Reshaping a minibinder for an AbrB/MazE/SpoVT family protein

An arginine on a loop of the target meets several parts of the starting binder at once, at a site rich in positive charge. The target is an AbrB/MazE/SpoVT family DNA-binding domain-containing protein from Metabacillus idriensis, and the binder is a helical miniprotein of 90 residues. All structures and binding effects here are predictions; none is a measurement.

Target sequence: MLRFIKEVKLRKNGQILIPSEVRNEFNLKIGNIVKILSEDNSIILTKDKDLKLENESVISQRGSVSIPIEIRKIKKLSENMIFQMGVDKDRKRIYLVPKL

Starting binder: NLKEEIVRRLENDGMSEEDIYDKYRDRPGGREAIEEAFDRYARLIATGRSKLKSSDDDLENMADFLEENGFRNTAKKLRRAIKAKKRRRQ

Co-folded model of the target and the binder:
Amino acid sequence: MLRFIKEVKLRKNGQILIPSEVRNEFNLKIGNIVKILSEDNSIILTKDKDLKLENESVISQRGSVSIPIEIRKIKKLSENMIFQMGVDKDRKRIYLVPKL
Amino acid sequence: NLKEEIVRRLENDGMSEEDIYDKYRDRPGGREAIEEAFDRYARLIATGRSKLKSSDDDLENMADFLEENGFRNTAKKLRRAIKAKKRRRQ
């Protein structure tokens, strides 16, 4: 079940701040590796170790992750684009859905 | 006192500028404390005394956030501090 958290903005250099409440809920720590998936209408952030992914990002000292440039190009993402951030605790996934 | 708490969040806890703004902006004197705390943080960055090593991208986005939320002078100080930080790495 997807639970809405807040709107987040795509910042310079493809960065998204993960709110501290979300990081605490998912036990995401500074320096952890997050895997990034591109789906039809969303971008997914996950620590799922069973996924074999080439798209990874390290959580920065300020809690940000960078969306890989390949995904940004495919989904035609631009700076200041707004996402609705939702979480699925059962699947341990964070969802970014473009707000249109 | 509130300023000192915010500086600890920035330096020890790695709290983001958005988390700080959301947590403190509505407290009595909160916007002033935010401004003063980030002014001090910019000085710590400029002089190489910051405890938490933030990337240049994080700091530039922090400065943009400060400017967007009415802390224009503080954002300028932080941008100058980032430049000073870059020069020390040479």

That arginine is the target's Arg62. The binder approaches mainly with helices 2 and 4 and the loops leading into them. Each round makes a few replacements in the running best and is judged against it. Replaced residues always belong to the binder, and the partners they touch to the target.

Round 1. Problem: Asp57, on helix 4, hydrogen-bonds to target Asn13, while Glu4 and Lys77 make no lasting contact. What is the verdict on Glu4→Gln/Asp57→Leu/Lys77→Leu: tighter, looser or the same? Solution: Tighter, by prediction, and this becomes the running best. Leu57 lies against target Lys12, Asn13 and Gln15, and binder Asp19 gains contact with target Pro19. Broader packing plausibly outweighs the lost hydrogen bond, though the other replacements may contribute.

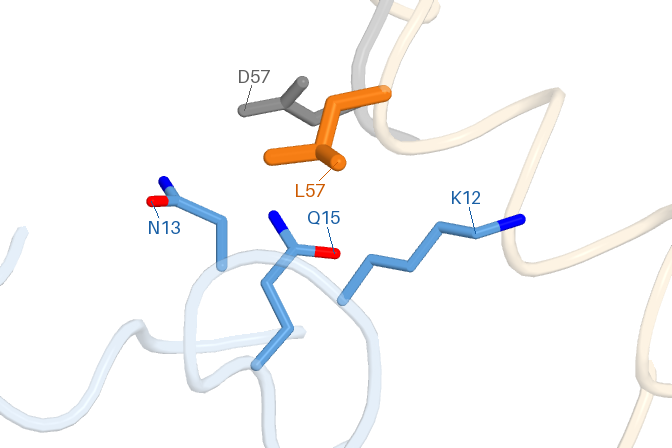
Asp57→Leu with target Lys12, Asn13 and Gln15; the old side chain is gray, the new one orange and the target's residues blue. Only one of the repeated predictions is pictured each time, with dashes for its possible hydrogen bonds; some don't hold up in repeat predictions, and the text doesn't count them.

Round 2. Problem: On helix 4, Asn61 hydrogen-bonds to target Gln15 and the Lys12 backbone, and both it and Phe65 rest on Arg11. Is the binder improved by Asn61→His/Phe65→Met? Solution: It appears not; predicted binding worsens sharply. No reliable complex emerges, so new contacts are unknown. A histidine ring may fit poorly where the small amide makes its bonds.

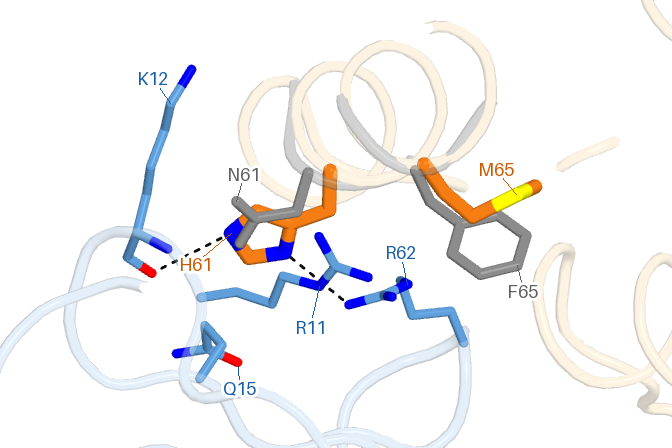
Asn61→His/Phe65→Met with target Arg11, Lys12, Gln15 and Arg62.

Round 3. Problem: Glu18, on helix 2, forms salt bridges with target Lys6 and Arg11 and touches Leu17; Asn61 bonds to Lys12 and Gln15. After Glu18→Ala/Asn61→His, does the binder bind more or less avidly? Solution: Far less avidly, the prediction suggests, and its placement becomes uncertain. Alanine cannot form salt bridges, but His61 also features in the previous setback, so either could be responsible.

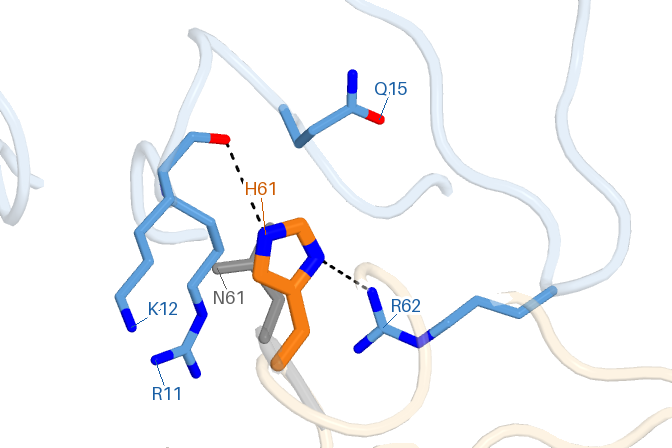
Asn61→His with target Arg11, Lys12, Gln15 and Arg62.

Round 4. Problem: Loop residue Met15 grazes target Ser20. On helix 2, Glu17 pairs with Arg62, and Glu18 with Lys6 and Arg11. Would Met15→Ile/Glu17→Val/Glu18→Asp strengthen the grip? Solution: No, the modelled grip weakens greatly, leaving no trustworthy arrangement. Removing one acid and shortening its neighbor probably undermines this helix's hold on the positive surface.

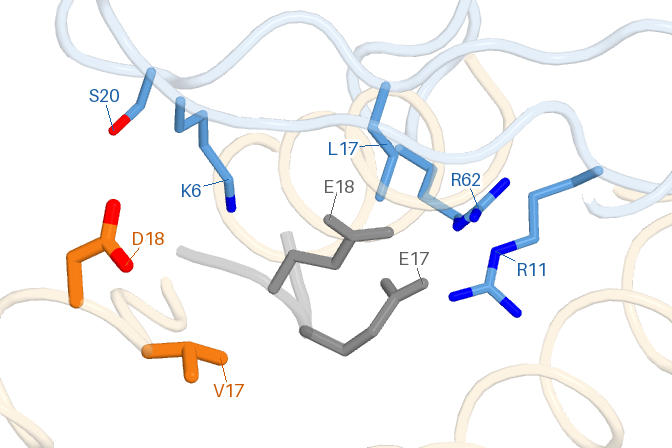
Glu17→Val/Glu18→Asp, laid onto the earlier pose, with target Lys6, Arg11, Leu17 and Arg62.

Round 5. Problem: Phe65 leans on target Arg11, while Lys85, on helix 5, has no regular partner. Does Phe65→Val/Lys85→Arg disrupt association? Solution: No, association is predicted to improve, and both replacements carry forward. Val65 only brushes Arg11 and Arg62, and Arg85 stays out of the interface. Binder Asp58 gains a hydrogen bond to the target's Arg62 backbone, which may help, but contacts at the replaced positions do not explain the gain.

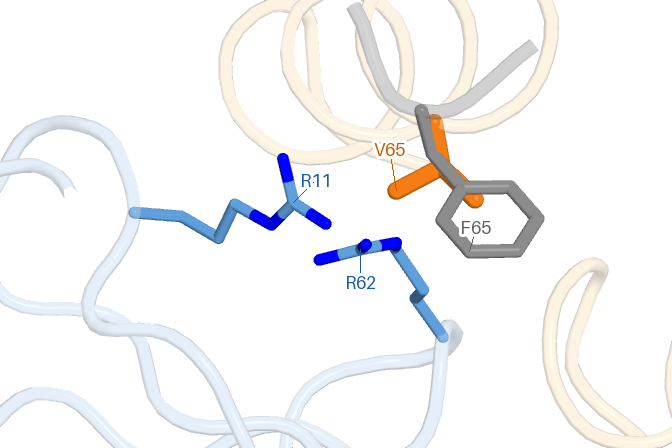
Phe65→Val with target Arg11 and Arg62.

Round 6. Problem: Glu17 forms a salt bridge with target Arg62, and Ser54, in the loop before helix 4, sits against Gln61. After Glu17→Asp/Ser54→Lys, how well does the binder bind? Solution: Much less well, by prediction, with no dependable binding geometry. Lysine brings bulk and positive charge toward an already positive site, a plausible cause that this pairing cannot isolate.

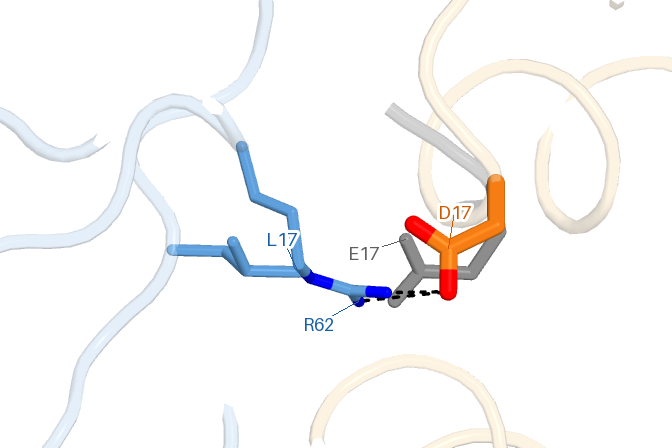
Glu17→Asp with target Leu17 and Arg62.

Round 7. Problem: Loop residue Ser16 touches target Leu17. Asp64, on helix 4, pairs with Lys12 but lies near the negative Glu79. Is binding tighter, looser or the same with Ser16→Met/Asp64→Glu? Solution: Much looser, as computed, and the complex is poorly defined. Both side chains grow, so methionine may crowd Leu17, or glutamate may carry its charge closer to Glu79.

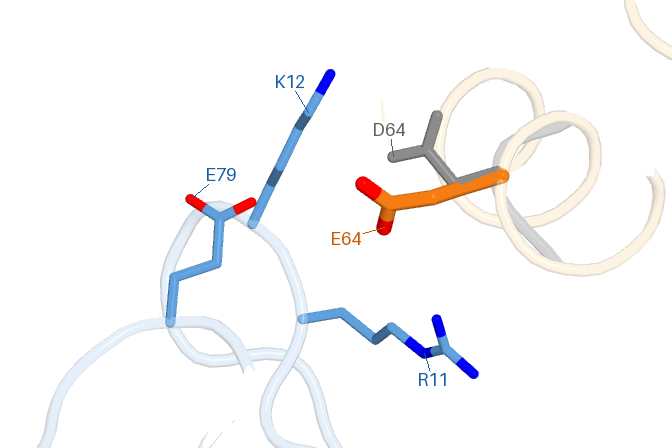
Asp64→Glu with target Arg11, Lys12 and Glu79.

Round 8. Problem: Asp19, on helix 2, hydrogen-bonds to the backbone and side chain of target Ser20 and pairs with Arg23; Asp64 pairs with Lys12. Does Asp19→Ser/Asp64→Gln improve the binder? Solution: Apparently not; predicted binding falls steeply, and no convincing fit is found. Both new residues are polar but neutral, suggesting that polarity cannot substitute for charge in at least one of these places.

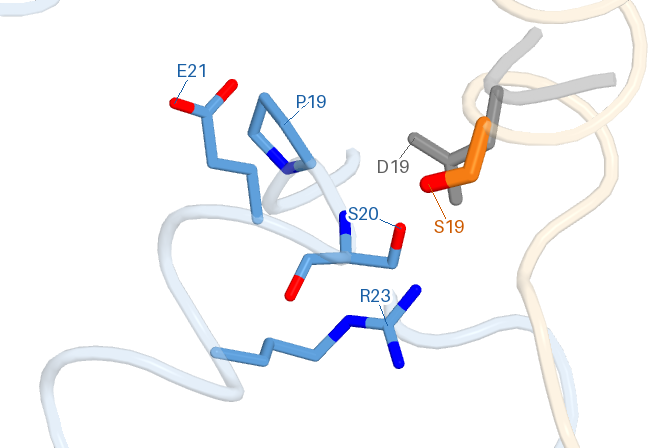
Asp19→Ser, laid onto the earlier pose, with target Pro19, Ser20, Glu21 and Arg23.

Round 9. Problem: Glu17 pairs with target Arg62, and Val65 skims Arg11 and Arg62. After Glu17→Asp/Val65→Phe, is binding more or less avid? Solution: More avid, the prediction says, making this the running best. Asp17 keeps the Arg62 salt bridge, binder Glu18 joins it there, and the restored Phe65 rests on Arg11. Binder Asp58 and Asn61 lose hydrogen bonds to target Gln15. The shorter acid may let two neighbors share Arg62, though credit cannot be divided. Asp17's presence here also points to Lys54 as the likelier trouble in round 6.

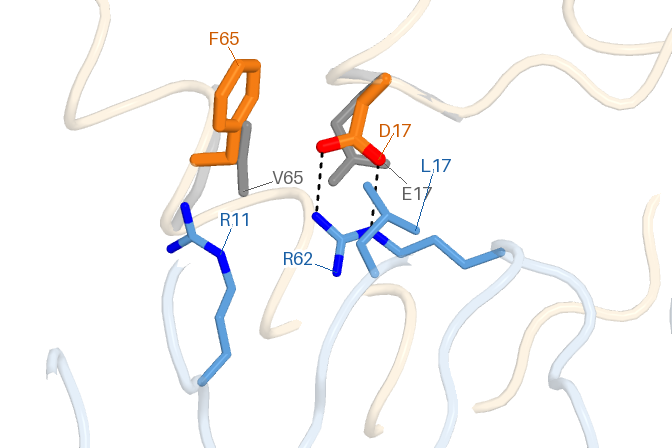
Glu17→Asp/Val65→Phe with target Arg11, Leu17 and Arg62.

Round 10. Problem: Loop residues Leu52 and Ser54 meet target Gln61, the former only faintly. Asp58, on helix 4, hydrogen-bonds to Ser60 and the backbone of Gln61 and Arg62. Would Leu52→Met/Ser54→Arg/Asp58→Lys strengthen the grip? Solution: No, the expected grip is far weaker, with no settled position for the binder. Lysine's side chain cannot accept aspartate's hydrogen bonds, and the added positive charges probably repel Arg62.

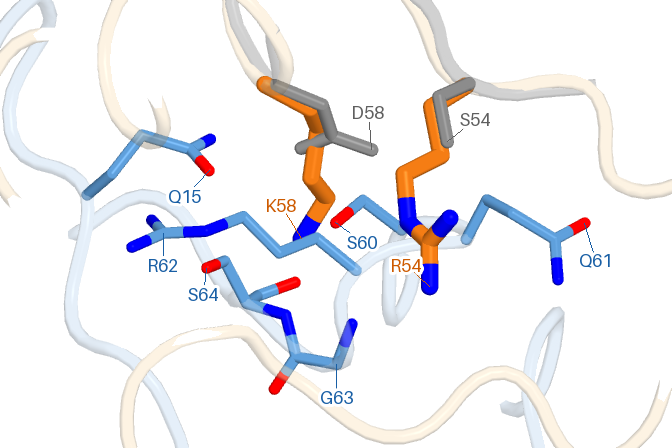
Ser54→Arg/Asp58→Lys, laid onto the earlier pose, with target Ser60, Gln61 and Arg62.

Round 11. Problem: Asp58 holds the target's loop from Ser60 to Arg62, and Phe65 lies against Arg11. Does Asp58→Asn/Phe65→Tyr disrupt association? Solution: Yes, severely in the prediction, which yields no reliable complex. Asparagine keeps nearly the same shape, so the loop may need the charge itself. Alternatively, tyrosine's extra hydroxyl may not fit.

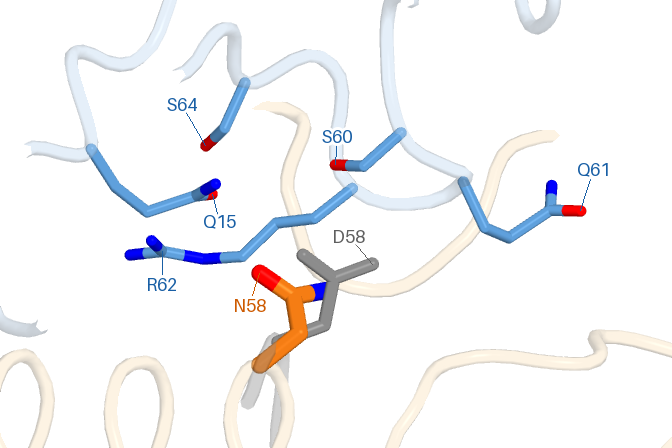
Asp58→Asn, laid onto the earlier pose, with target Ser60, Gln61 and Arg62.

Round 12. Problem: The backbone of loop residue Gly14 hydrogen-bonds to target Arg23, and Asp17 pairs with Arg62. How well does the binder bind after Gly14→Ala/Asp17→Glu? Solution: Far less well, as modelled. Ala14 touches target Ile30 instead, and Glu17 switches to Arg11. Binder Glu18 loses its salt bridges, although binder Leu10, Met15 and Tyr41 gain hydrogen bonds to Arg62. Since earlier running bests tolerate Glu17, lost glycine flexibility may account for much of the drop.

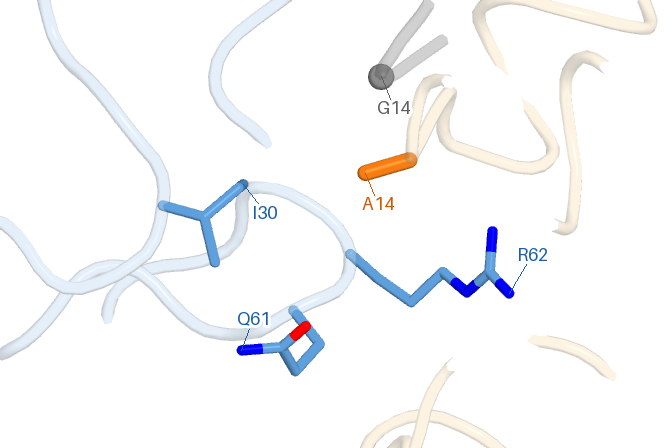
Gly14→Ala with target Ile30, Gln61 and Arg62.

Round 13. Problem: Leu52 grazes target Gln61, Asn61 bonds to the Lys12 backbone, and both Asn61 and Phe65 contact Arg11. What is the verdict on Leu52→His/Asn61→Gln/Phe65→Trp: tighter, looser or the same? Solution: Far looser, by prediction. His52 remains marginal, Gln61 of the binder turns to target Gln15 and Arg62, and Trp65 scarcely meets Arg11 or Arg62. Binder Leu57 also loses contact with Lys12. The larger side chains seem to loosen helix 4 from that target strand.

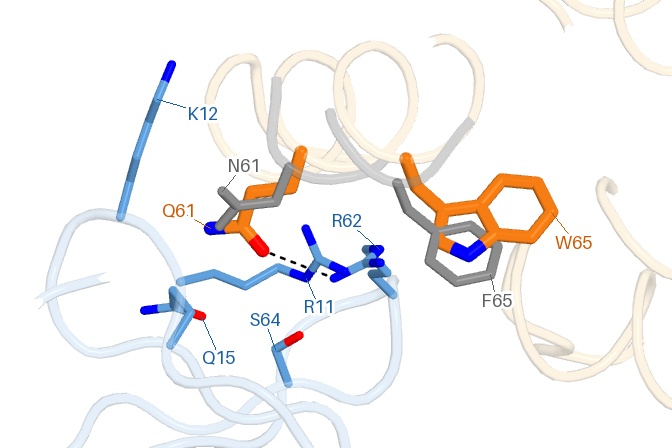
Asn61→Gln/Phe65→Trp with target Arg11, Lys12, Gln15 and Arg62.

Round 14. Problem: Glu18 bridges target Arg11 and Arg62 while resting on Leu17, and Phe65 contacts Arg11. Is the binder improved by Glu18→Gln/Phe65→Met? Solution: It appears not; computed binding is much worse. Gln18 still touches Leu17 and Met65 still touches Arg11, but position 18's salt bridges vanish. With packing retained, the missing charge is the likeliest explanation.

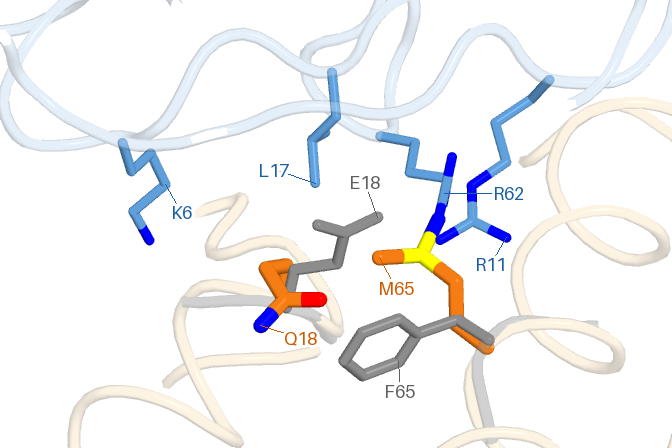
Glu18→Gln/Phe65→Met with target Lys6, Arg11, Leu17 and Arg62.

Round 15. Problem: Glu18 again starts out paired with target Arg11 and Arg62, with Phe65 against Arg11. After Glu18→Arg/Phe65→Pro, does the binder bind more or less avidly? Solution: Far less avidly, it is predicted, and no clear docking remains. Arginine would face positive partners, while proline could distort helix 4. Either might suffice.

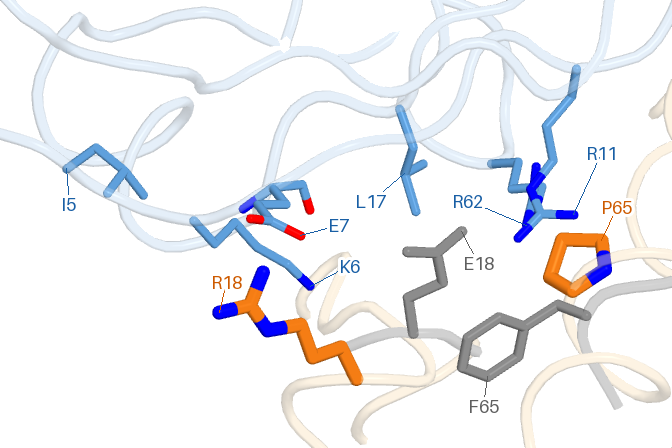
Glu18→Arg/Phe65→Pro, laid onto the earlier pose, with target Lys6, Arg11, Leu17 and Arg62.

Round 16. Problem: Leu52 lightly contacts target Gln61, and Glu68, on helix 4, forms salt bridges with Lys9 and Arg11. Would Leu52→Gln/Glu68→Val strengthen the grip? Solution: No, the predicted grip weakens greatly. Gln52 bonds to the Gln61 backbone, but Val68 finds no steady partner. Target Arg62 trades its salt bridges with binder Asp17 and Glu18 for backbone bonds to binder Leu10 and Met15, and Asp17 moves to Arg11. Losing Glu68 may thus unsettle the wider charge network.

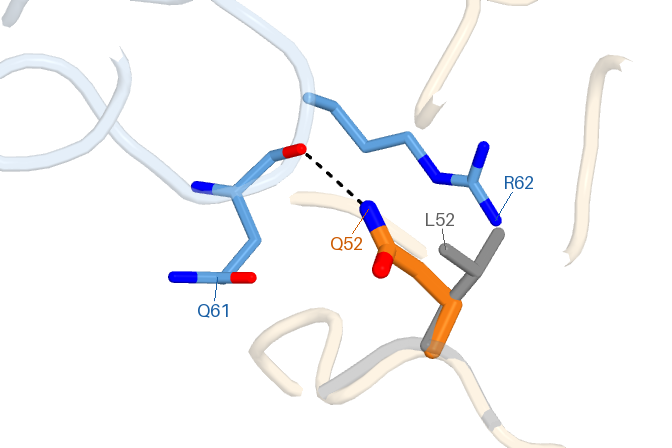
Leu52→Gln with target Gln61 and Arg62.

Round 17. Problem: Asp17 pairs with target Arg62, and Asn61 nestles against Arg11 and Lys12. Does Asp17→Glu/Asn61→Trp disrupt association? Solution: Yes, modelled association suffers badly, and the binder cannot be placed with confidence. Tryptophan probably overfills the space, consistent with the setbacks involving histidine and glutamine there, although Glu17 may add to the cost.

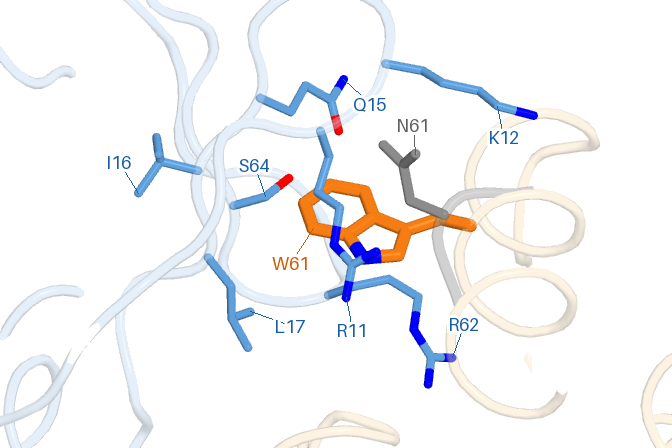
Asn61→Trp with target Arg11, Lys12, Gln15 and Arg62.

Round 18. Problem: Asp17 holds target Arg62, while loop residue Lys53 only just reaches Gln61. After Asp17→Tyr/Lys53→Tyr, how well does the binder bind? Solution: Probably much less well, according to a prediction that offers no secure fit. Trading a salt bridge for a bulky neutral ring seems the larger risk, though Tyr53 could also disturb its loop.

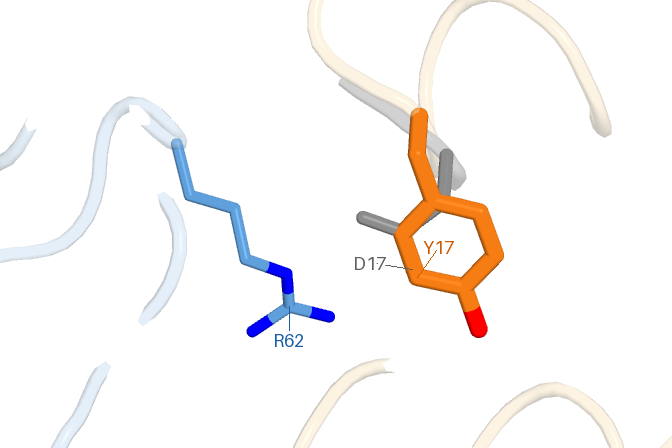
Asp17→Tyr, laid onto the earlier pose, with target Arg62.

Round 19. Problem: Leu57 lies against target Lys12, Asn13 and Gln15, Phe65 meets Arg11, and Glu68 pairs with Lys9 and Arg11. Does Leu57→Asp/Phe65→Tyr/Glu68→Arg leave binding tighter, looser or the same? Solution: Much looser, as computed, with no credible bound arrangement. Reversing the charge at 68 likely turns attraction into repulsion, and giving up leucine's packing may compound it.

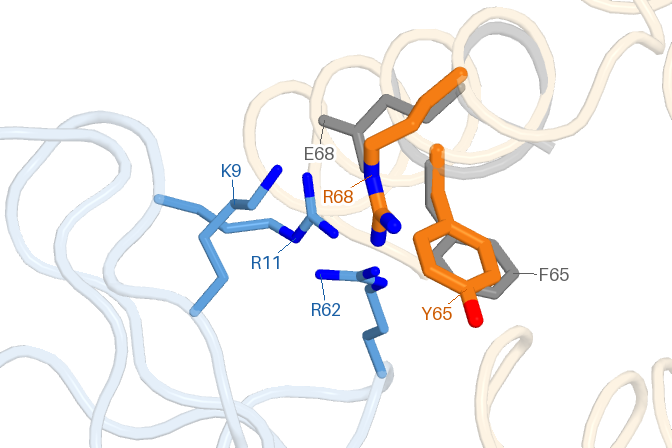
Phe65→Tyr/Glu68→Arg, laid onto the earlier pose, with target Lys9, Arg11 and Arg62.

The best design overall comes from round 9 and is predicted to bind far better than the start, with a confidently modelled interface. It carries Glu4→Gln/Glu17→Asp/Asp57→Leu/Lys77→Leu/Lys85→Arg, with position 65 back at its original phenylalanine.

Final binder: NLKQEIVRRLENDGMSDEDIYDKYRDRPGGREAIEEAFDRYARLIATGRSKLKSSDLDLENMADFLEENGFRNTAKLLRRAIKARKRRRQ

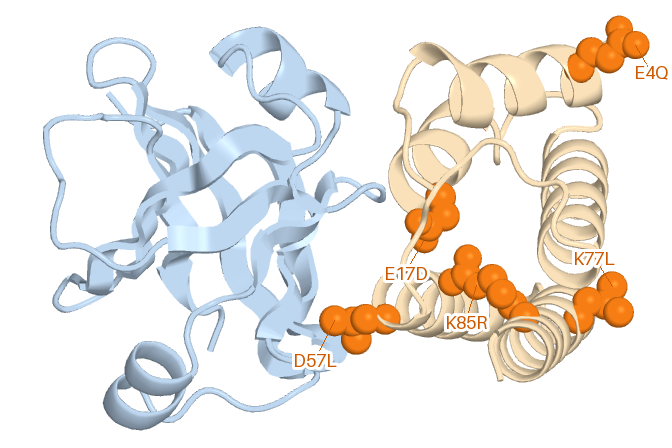
The final complex, with the target pale blue, the binder pale orange and side chains that differ from the start as orange spheres.

What does this target want? Because replacements always come in groups, each position's preference is an inference, but the predictions chiefly favor well-placed acids. On binder helix 2, Asp17 pairs with target Arg62 (glutamate also serves), Glu18 with Arg11 and Arg62, Asp19 with Arg23, and the untested Asp22 with Lys6. On binder helix 4, Asp58 hydrogen-bonds to the target's Ser60 to Arg62 loop, Asp64 pairs with Lys12, and Glu68 with Lys9 and Arg11.

Around those charges, the predictions favor leucine at binder position 57 for packing and a compact asparagine at 61 to reach the target's Lys12 backbone. Phenylalanine suits 65, though valine is also accommodated, and small residues suit loop positions 14, 16 and 54. They disfavor neutralizing or reversing the interface acids, adding positive charge near target Arg62, and enlarging position 61 or those small loop residues.